Engineer: The target is a bacterial nucleotidyltransferase domain-containing protein: MTFQEIKELSVKIIHEEFAAAGISIKQIILFGSQSRGDAGPDSDWDFLVCVKDELSFPDKAIISAKIQTLLAEKLISADVIIKSEAKLNEERDNVGFITYYALKDGIAV

The starting binder is an 86-residue minibinder: QEYPFEFTDPDGNRVVVVLRPDPETNTVLATVEVFDDGKLIGSLTAIFVLNGDGKLVYTDYDRRFKSEEELNRYLKLLKSLVRQLQ

Co-folded model of the target and the binder:
């Protein structure tokens, strides 16, 4: 599969699973090596999914694990990080958080 | 504080995860135990650094997993969950 095909399939699955869980997506950001163009053959696909309201950790864990498993069945190694709008705003200038790197180098998808 | 949760994986196994952050060292102790019909069939312990990427610094496991592929799947699961904490 091409870069574009993997990206589109991943985004589709993310939207489908969040919709099934009743959770609205505000934005999806592709970040990490795939967004920077320095990915190797074994590089992960890193997605940050922005949601309106903070989810509990168990809720985030369940939906992200399911998406990761569905993509792995298609030979796509992906990581899905979920942040509320409030967390994005709180963290955006702090190098200690994934949000900082996702907003610095990420692309909206 | 610790973050316990569990779910059923696609193979029907019960998967039990506990994440235990340590603020003094900026690390997370992460464990997963996998059960088939109540019987423990594998376990994995890992320590990750919470420093932007959840860098792995330690692993130990009870080698009952069917393959390296299965072990790596649970290690990636733990890494992903640790990254959710930041």

Where do they meet?

Analyst: Mainly along the binder's helix. Its L77, L81 and L85, with Y3, F5 and L19 from its strands, cover a target helix at F57, A61 and A65. Binder S80, R83 and Q84 reach the target's strands, where D46 and D79 offer negative charge. All structures and binding effects here are computed, not measured, and may be mistaken.

Engineer: The first trial makes F7->A and K76->R in the binder. F7 has no steady contact, and K76 hydrogen-bonds to target S77. What happens?

Analyst: A predicted gain, so this becomes the parent, the best design so far, on which later substitutions are made. A7 makes no contact, and R76 only grazes target Q68 and S77. Binder L81 picks up target F57 while binder P10 leaves target T69, but the contacts don't clearly explain the improvement.

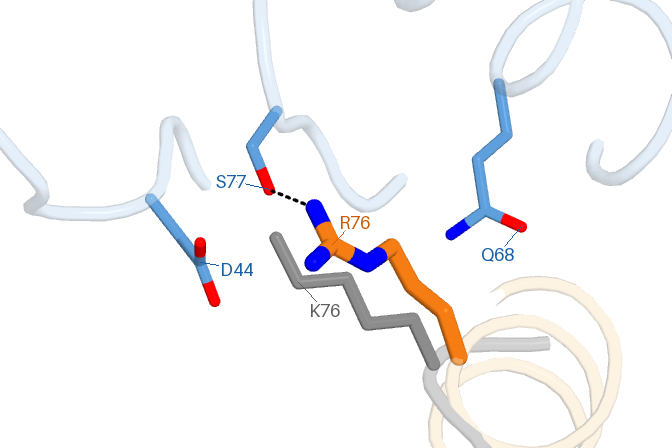
K76->R near target D44, Q68 and S77, with the old side chain gray, the new one orange and target residues blue. These views use one predicted model apiece and draw its polar contacts as dashes; the description keeps to bonds found in a majority of the models.

Engineer: Next come D53->G, E69->A and S80->A. D53 brushes target I98, E69 has no partner, and S80 hydrogen-bonds to target D79.

Analyst: The prediction is a loss. G53 and A69 touch nothing steadily, and A80 rests against target A65. Alanine has no hydroxyl to offer the aspartate, which may be the cost.

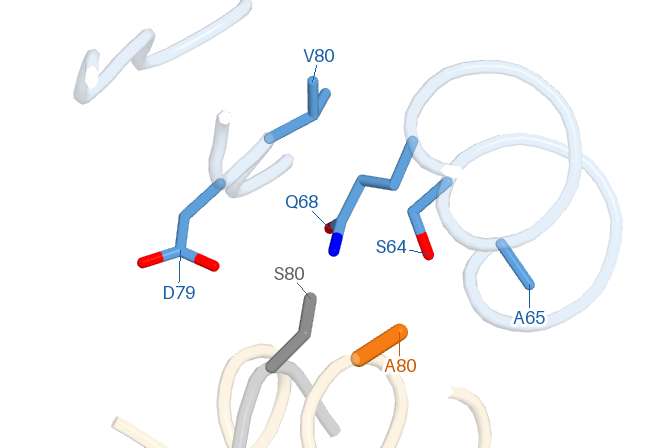
S80->A with target S64, A65, Q68, D79 and V80.

Engineer: What about N51->Q, L77->T and S80->Y? N51 lightly touches target G96, L77 skims target A65 and Q68, and S80 has its bond to target D79.

Analyst: They bring a large predicted loss, with no reliable binding arrangement. Tyrosine may be too bulky for the serine's place, though any of the three could contribute.

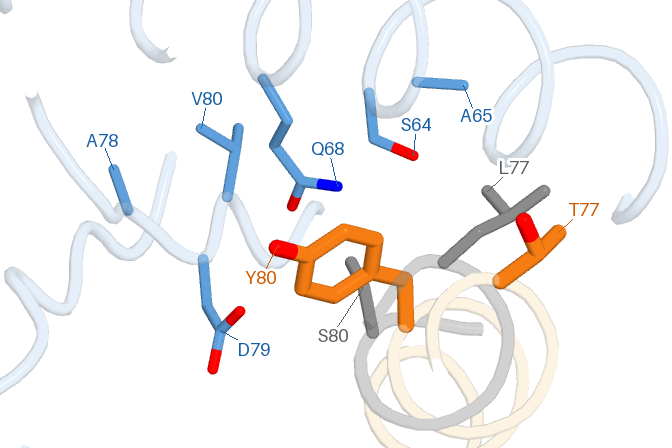
S80->Y and L77->T with target S64, A65, Q68 and D79.

Engineer: Suppose only D53->G and S80->A are made, at the residues beside target I98 and D79.

Analyst: That is a predicted loss too, so the earlier one does not depend on E69->A. G53 grazes target D79, and A80 again trades the hydrogen bond for contact with target A65. Binder R83 leaves target I98 in both variants, so the disturbance seems to reach neighbouring residues.

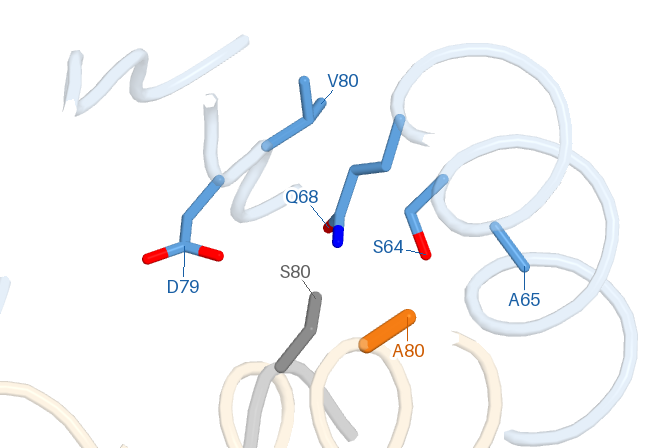
S80->A beside target S64, A65, Q68 and D79.

Engineer: Now L81->M and Q84->M. L81 lies against target F57 and A61. Q84 touches target I81 and hydrogen-bonds to target S64 and the backbone of V80 and I82.

Analyst: The pair comes out as a predicted loss. M81 keeps the leucine's contacts and adds target K60, while M84 lies against target K60, I81 and I82. Methionine cannot reproduce the amide's hydrogen bonds, and in this parent the new packing apparently doesn't compensate.

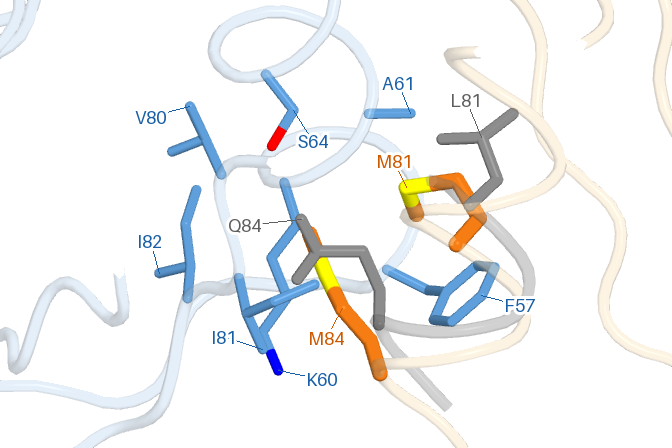
Q84->M and L81->M with target F57, K60, A61, S64, I81 and I82.

Engineer: How do D53->G, K66->P and K79->R fare? D53 is at the edge of target I98, K66 has no contact, and K79 forms a salt bridge with target D44.

Analyst: They give a predicted gain, and all three pass into the parent. R79 keeps the bridge, G53 still skims target I98, and P66 makes no contact. Binder R83 gains target I81, and binder Q84 gains target K60. Arginine may hold the aspartate better, or proline may stiffen its loop. Glycine's presence here also suggests that S80->A drove the earlier losses it shared with D53->G.

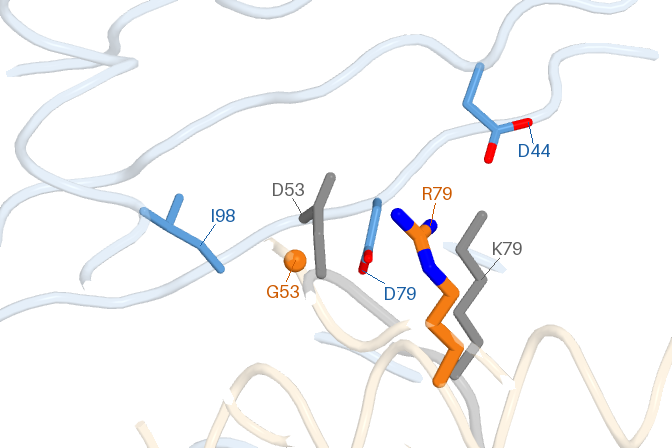
K79->R and D53->G with target D44, D79 and I98.

Engineer: Then L81->V and R83->F? L81 covers target F57 and A61. R83 bridges to target D46 and D79 and lies against I81 and I98.

Analyst: The predicted loss is large, and the binder finds no dependable placement. Phenylalanine cannot pair with the aspartates, and valine is shorter and less suited to a helix than leucine. Both could matter.

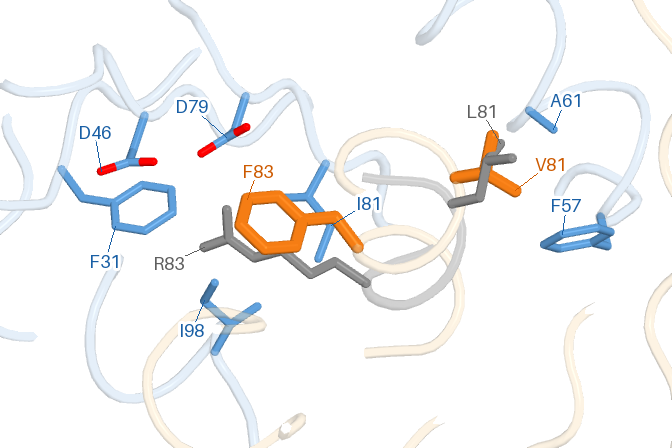
R83->F and L81->V with target D46, F57, A61, D79, I81 and I98.

Engineer: Take F5->E, G53->A and R83->Y. F5 covers target A61, I62 and A65, G53 brushes target I98, and R83 holds the two aspartates.

Analyst: Here too the predictions show a large loss. Y83 touches target D79, I81 and I98 but forms no salt bridge. E5 only skims target F57, P58 and A61, and A53 grazes target R36 and Y101. The likely trouble is charge removed from an acidic site and added to a nonpolar one.

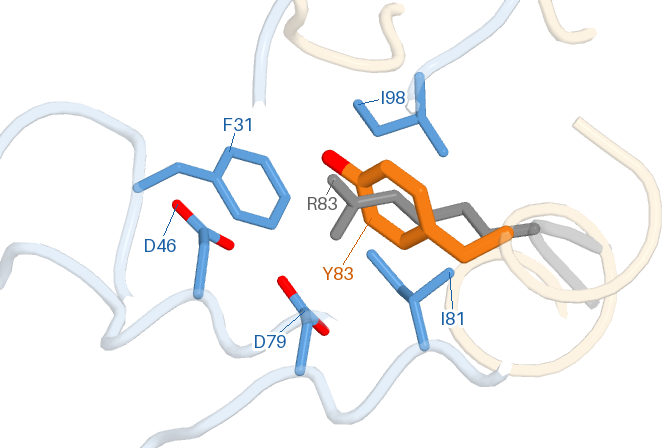
R83->Y with target F31, D46, D79, I81 and I98.

Engineer: What of F5->Y and R79->N? F5 sits on the target helix, and R79 pairs with target D44.

Analyst: A large loss is predicted. Y5 contacts target F57 and A61 but gives up I62 and A65, and N79 has no steady partner. Asparagine is short and neutral, so the missing bridge is a plausible cause, although tyrosine's hydroxyl may also suit that surface poorly.

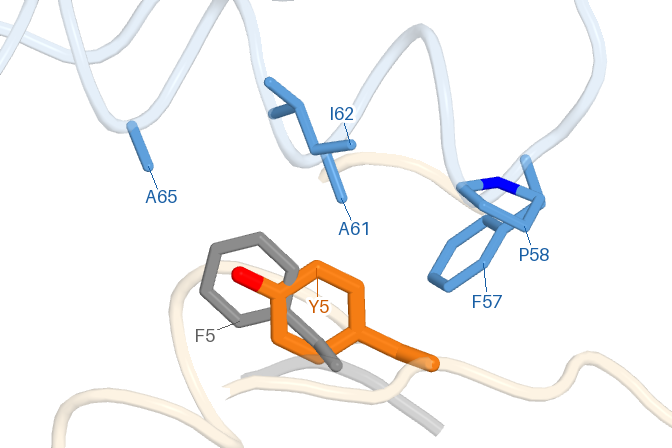
F5->Y with target F57, P58, A61, I62 and A65.

Engineer: Another trial combines F5->M and S80->K, replacing the ring on target A61, I62 and A65 and the hydroxyl bonded to target D79.

Analyst: It ends in a large predicted loss. M5 retains only target A61. K80 bridges to target D79 and bonds to the backbone of A78, but binder R83 loses target I81 and I98. Lysine may crowd the arginines already nearby, so an extra salt bridge is no guarantee.

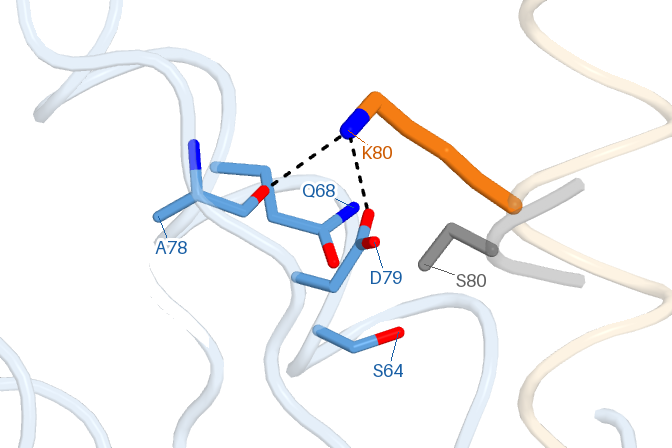
S80->K with target S64, Q68, A78 and D79.

Engineer: And F5->L, R76->E and Q86->F? F5 has those same helix contacts, and R76 grazes target Q68 and S77. Q86 touches target F97 and hydrogen-bonds to target K83 and the backbone of G96 and I98.

Analyst: Together they make a predicted loss. L5 contacts target P58 and A61, and E76 touches nothing steadily. F86 keeps target F97 and a backbone bond to I98, but loses the bonds to K83 and G96. Fewer polar links, or a glutamate near an acidic region, could be responsible.

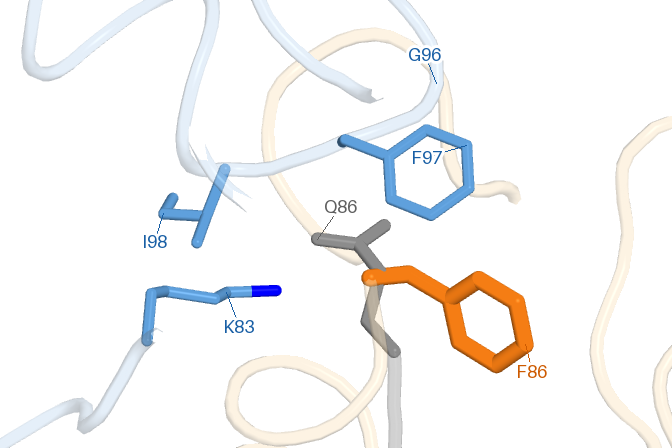
Q86->F with target K83, G96, F97 and I98.

Engineer: Consider F5->M, L81->I and Q84->M. F5 and L81 share target A61, and L81 also touches F57. Q84 contacts target F57, K60 and I81, with hydrogen bonds to K60, S64, V80 and I82.

Analyst: This set gives a large predicted loss. I81 in the binder keeps the leucine's partners, and M84 keeps the glutamine's packing without its bonds. M5 shifts to target F57 and P58. Uncovering target I62 and A65 while dropping those bonds may be too much at once.

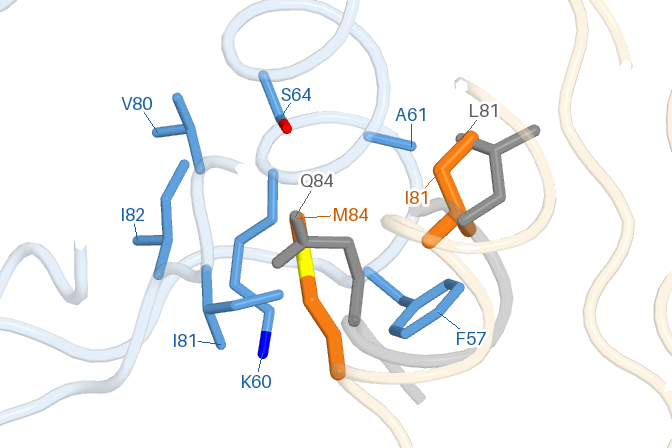
Q84->M and L81->I with target F57, K60, A61, S64, I81 and I82.

Engineer: What follows from N51->Y and Q84->E? N51 just reaches target G96, and Q84 has its network around target S64.

Analyst: A large predicted loss follows. Y51 has no steady contact. E84 bridges to target K60 and keeps a bond to the I82 backbone, but loses those to S64 and V80. Glutamate cannot donate hydrogen bonds as glutamine does, and partly burying its charge may be costly.

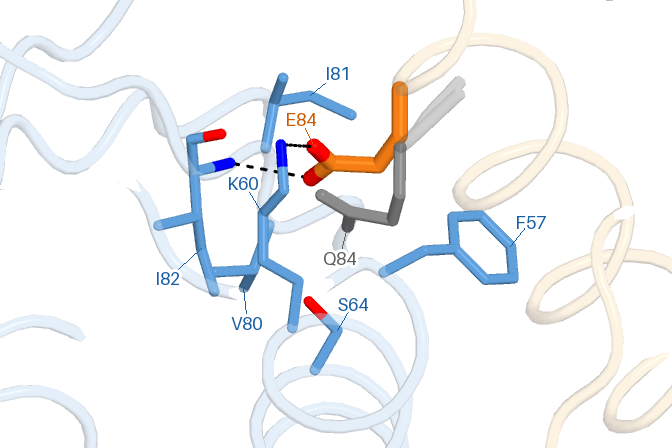
Q84->E with target F57, K60, S64, V80, I81 and I82.

Engineer: Now F5->D, S80->H and L81->I. F5 and L81 lie on the target helix around A61, and S80 bonds to target D79.

Analyst: The result is a large predicted loss, with no trustworthy docking. Aspartate puts charge against a nonpolar patch and histidine needs more room than serine, so either might disrupt the fit.

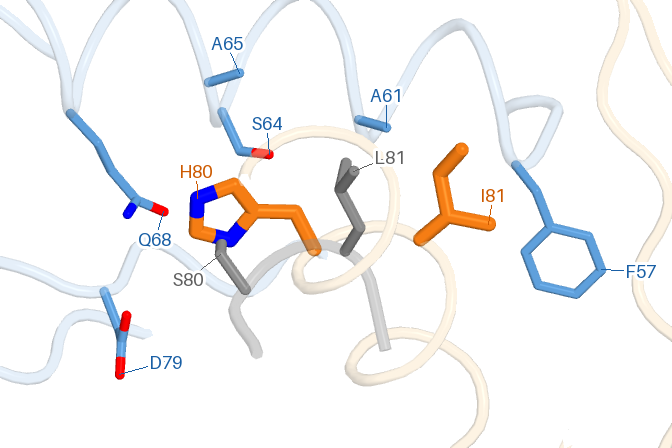
S80->H and L81->I with target F57, A61, S64, A65, Q68 and D79.

Engineer: How about R76->I, R79->L and Q84->W? R76 skims target Q68 and S77, R79 pairs with target D44, and Q84 sits between the target's helix and strand.

Analyst: They amount to a large predicted loss, and the binder's position becomes uncertain. Two positive charges vanish near the acidic residues, and tryptophan may not fit the glutamine's space.

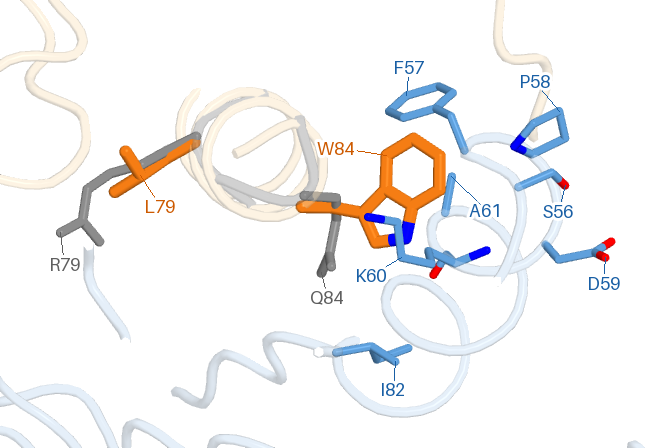
Q84->W and R79->L, laid onto the parent's pose, with target F57, K60, A61 and I82.

Engineer: Next are R79->H, R83->W and Q86->L. The arginines bridge to target D44, D46 and D79, and Q86 holds the target loop around F97.

Analyst: The predictions give a large loss and no settled complex. Histidine is mostly neutral and tryptophan is uncharged, so the aspartates probably go without partners. Leucine also lacks glutamine's hydrogen-bonding amide.

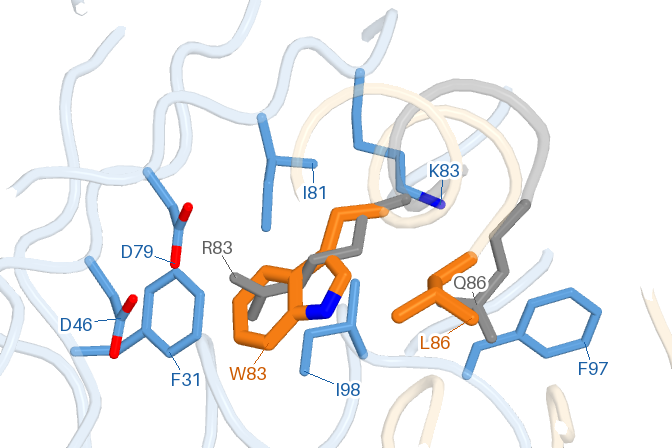
R83->W and Q86->L with target D46, D79, I81, K83, F97 and I98.

Engineer: What about A7->Y with L81->M and Q84->M? A7 has no contact, L81 touches target F57 and A61, and Q84 bonds to target K60, S64, V80 and I82.

Analyst: This is a predicted gain, and the three join the parent. Y7 covers target A65 as binder F5 moves toward target F57, and binder P10 regains target T69. M81 keeps the leucine's partners, and M84 lies against target K60, I81 and I82. The same methionines lost earlier, so broader coverage by tyrosine may tip the balance, but the parent has also changed since then.

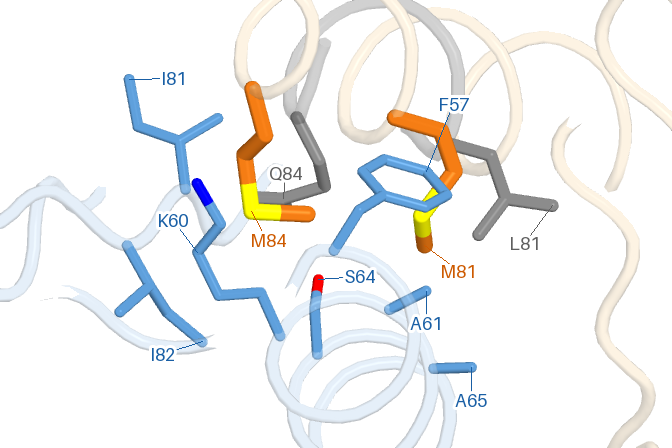
Q84->M and L81->M with target F57, K60, A61, A65, I81 and I82.

Engineer: And S67->T, E69->A and L71->V, none of which replaces a residue in steady contact with the target?

Analyst: Predicted binding is essentially unchanged, and the parent stays. The new residues make no contact either, which probably explains it, although binder P10 adds target E73.

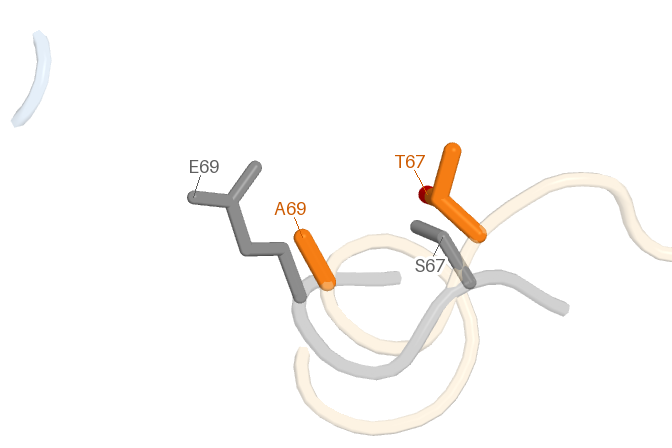
S67->T and E69->A, with no target residue close enough to draw.

Engineer: Then R76->I, L77->K and Q86->N. R76 now bridges to target D44 and touches S77 and A78. L77 rests on target A65, and Q86 contacts target F97 and the G96 backbone.

Analyst: That produces a large predicted loss. I76 has no steady contact, and N86 leaves the loop, keeping only a backbone bond to target K83. K77 retains target A65 and bonds to S64 and Q68, which apparently cannot offset the lost contacts on either side.

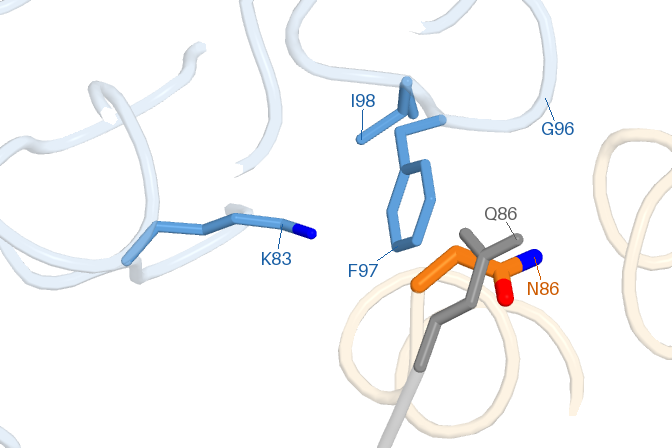
Q86->N with target K83, G96, F97 and I98.

Engineer: Which design is best overall?

Analyst: The parent made by A7->Y, L81->M and Q84->M, a large predicted gain over the start with a confidently modelled interface. It also carries G53, P66, R76 and R79: QEYPFEYTDPDGNRVVVVLRPDPETNTVLATVEVFDDGKLIGSLTAIFVLNGGGKLVYTDYDRRFPSEEELNRYLRLLRSMVRMLQ

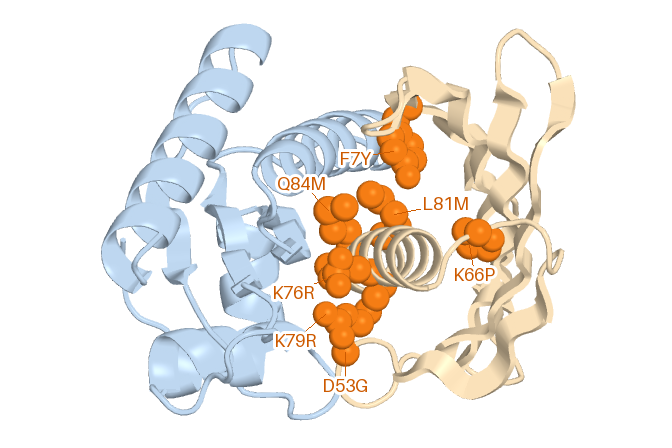
The final complex, with the target pale blue, the binder pale orange and side chains that differ from the start as orange spheres.

Engineer: What does this target want from a binder?

Analyst: The predictions favor arginines at binder positions 76, 79 and 83, facing target D44, D46 and D79, and a small hydrogen-bonding serine at 80. They favor nonpolar cover over target F57, A61 and A65, supplied by binder Y3, F5, Y7, L19, L77, M81 and L85. Position 84 takes glutamine for hydrogen bonds or, in the design with Y7, methionine for packing. Glutamine at 86 reaches the target loop at G96 and F97.

Since the substitutions come in groups, the warnings are inferences. The predictions argue against removing the arginines' charge, replacing F5, putting acids at 5 or 84, and adding bulk at 80 or tryptophan at 84.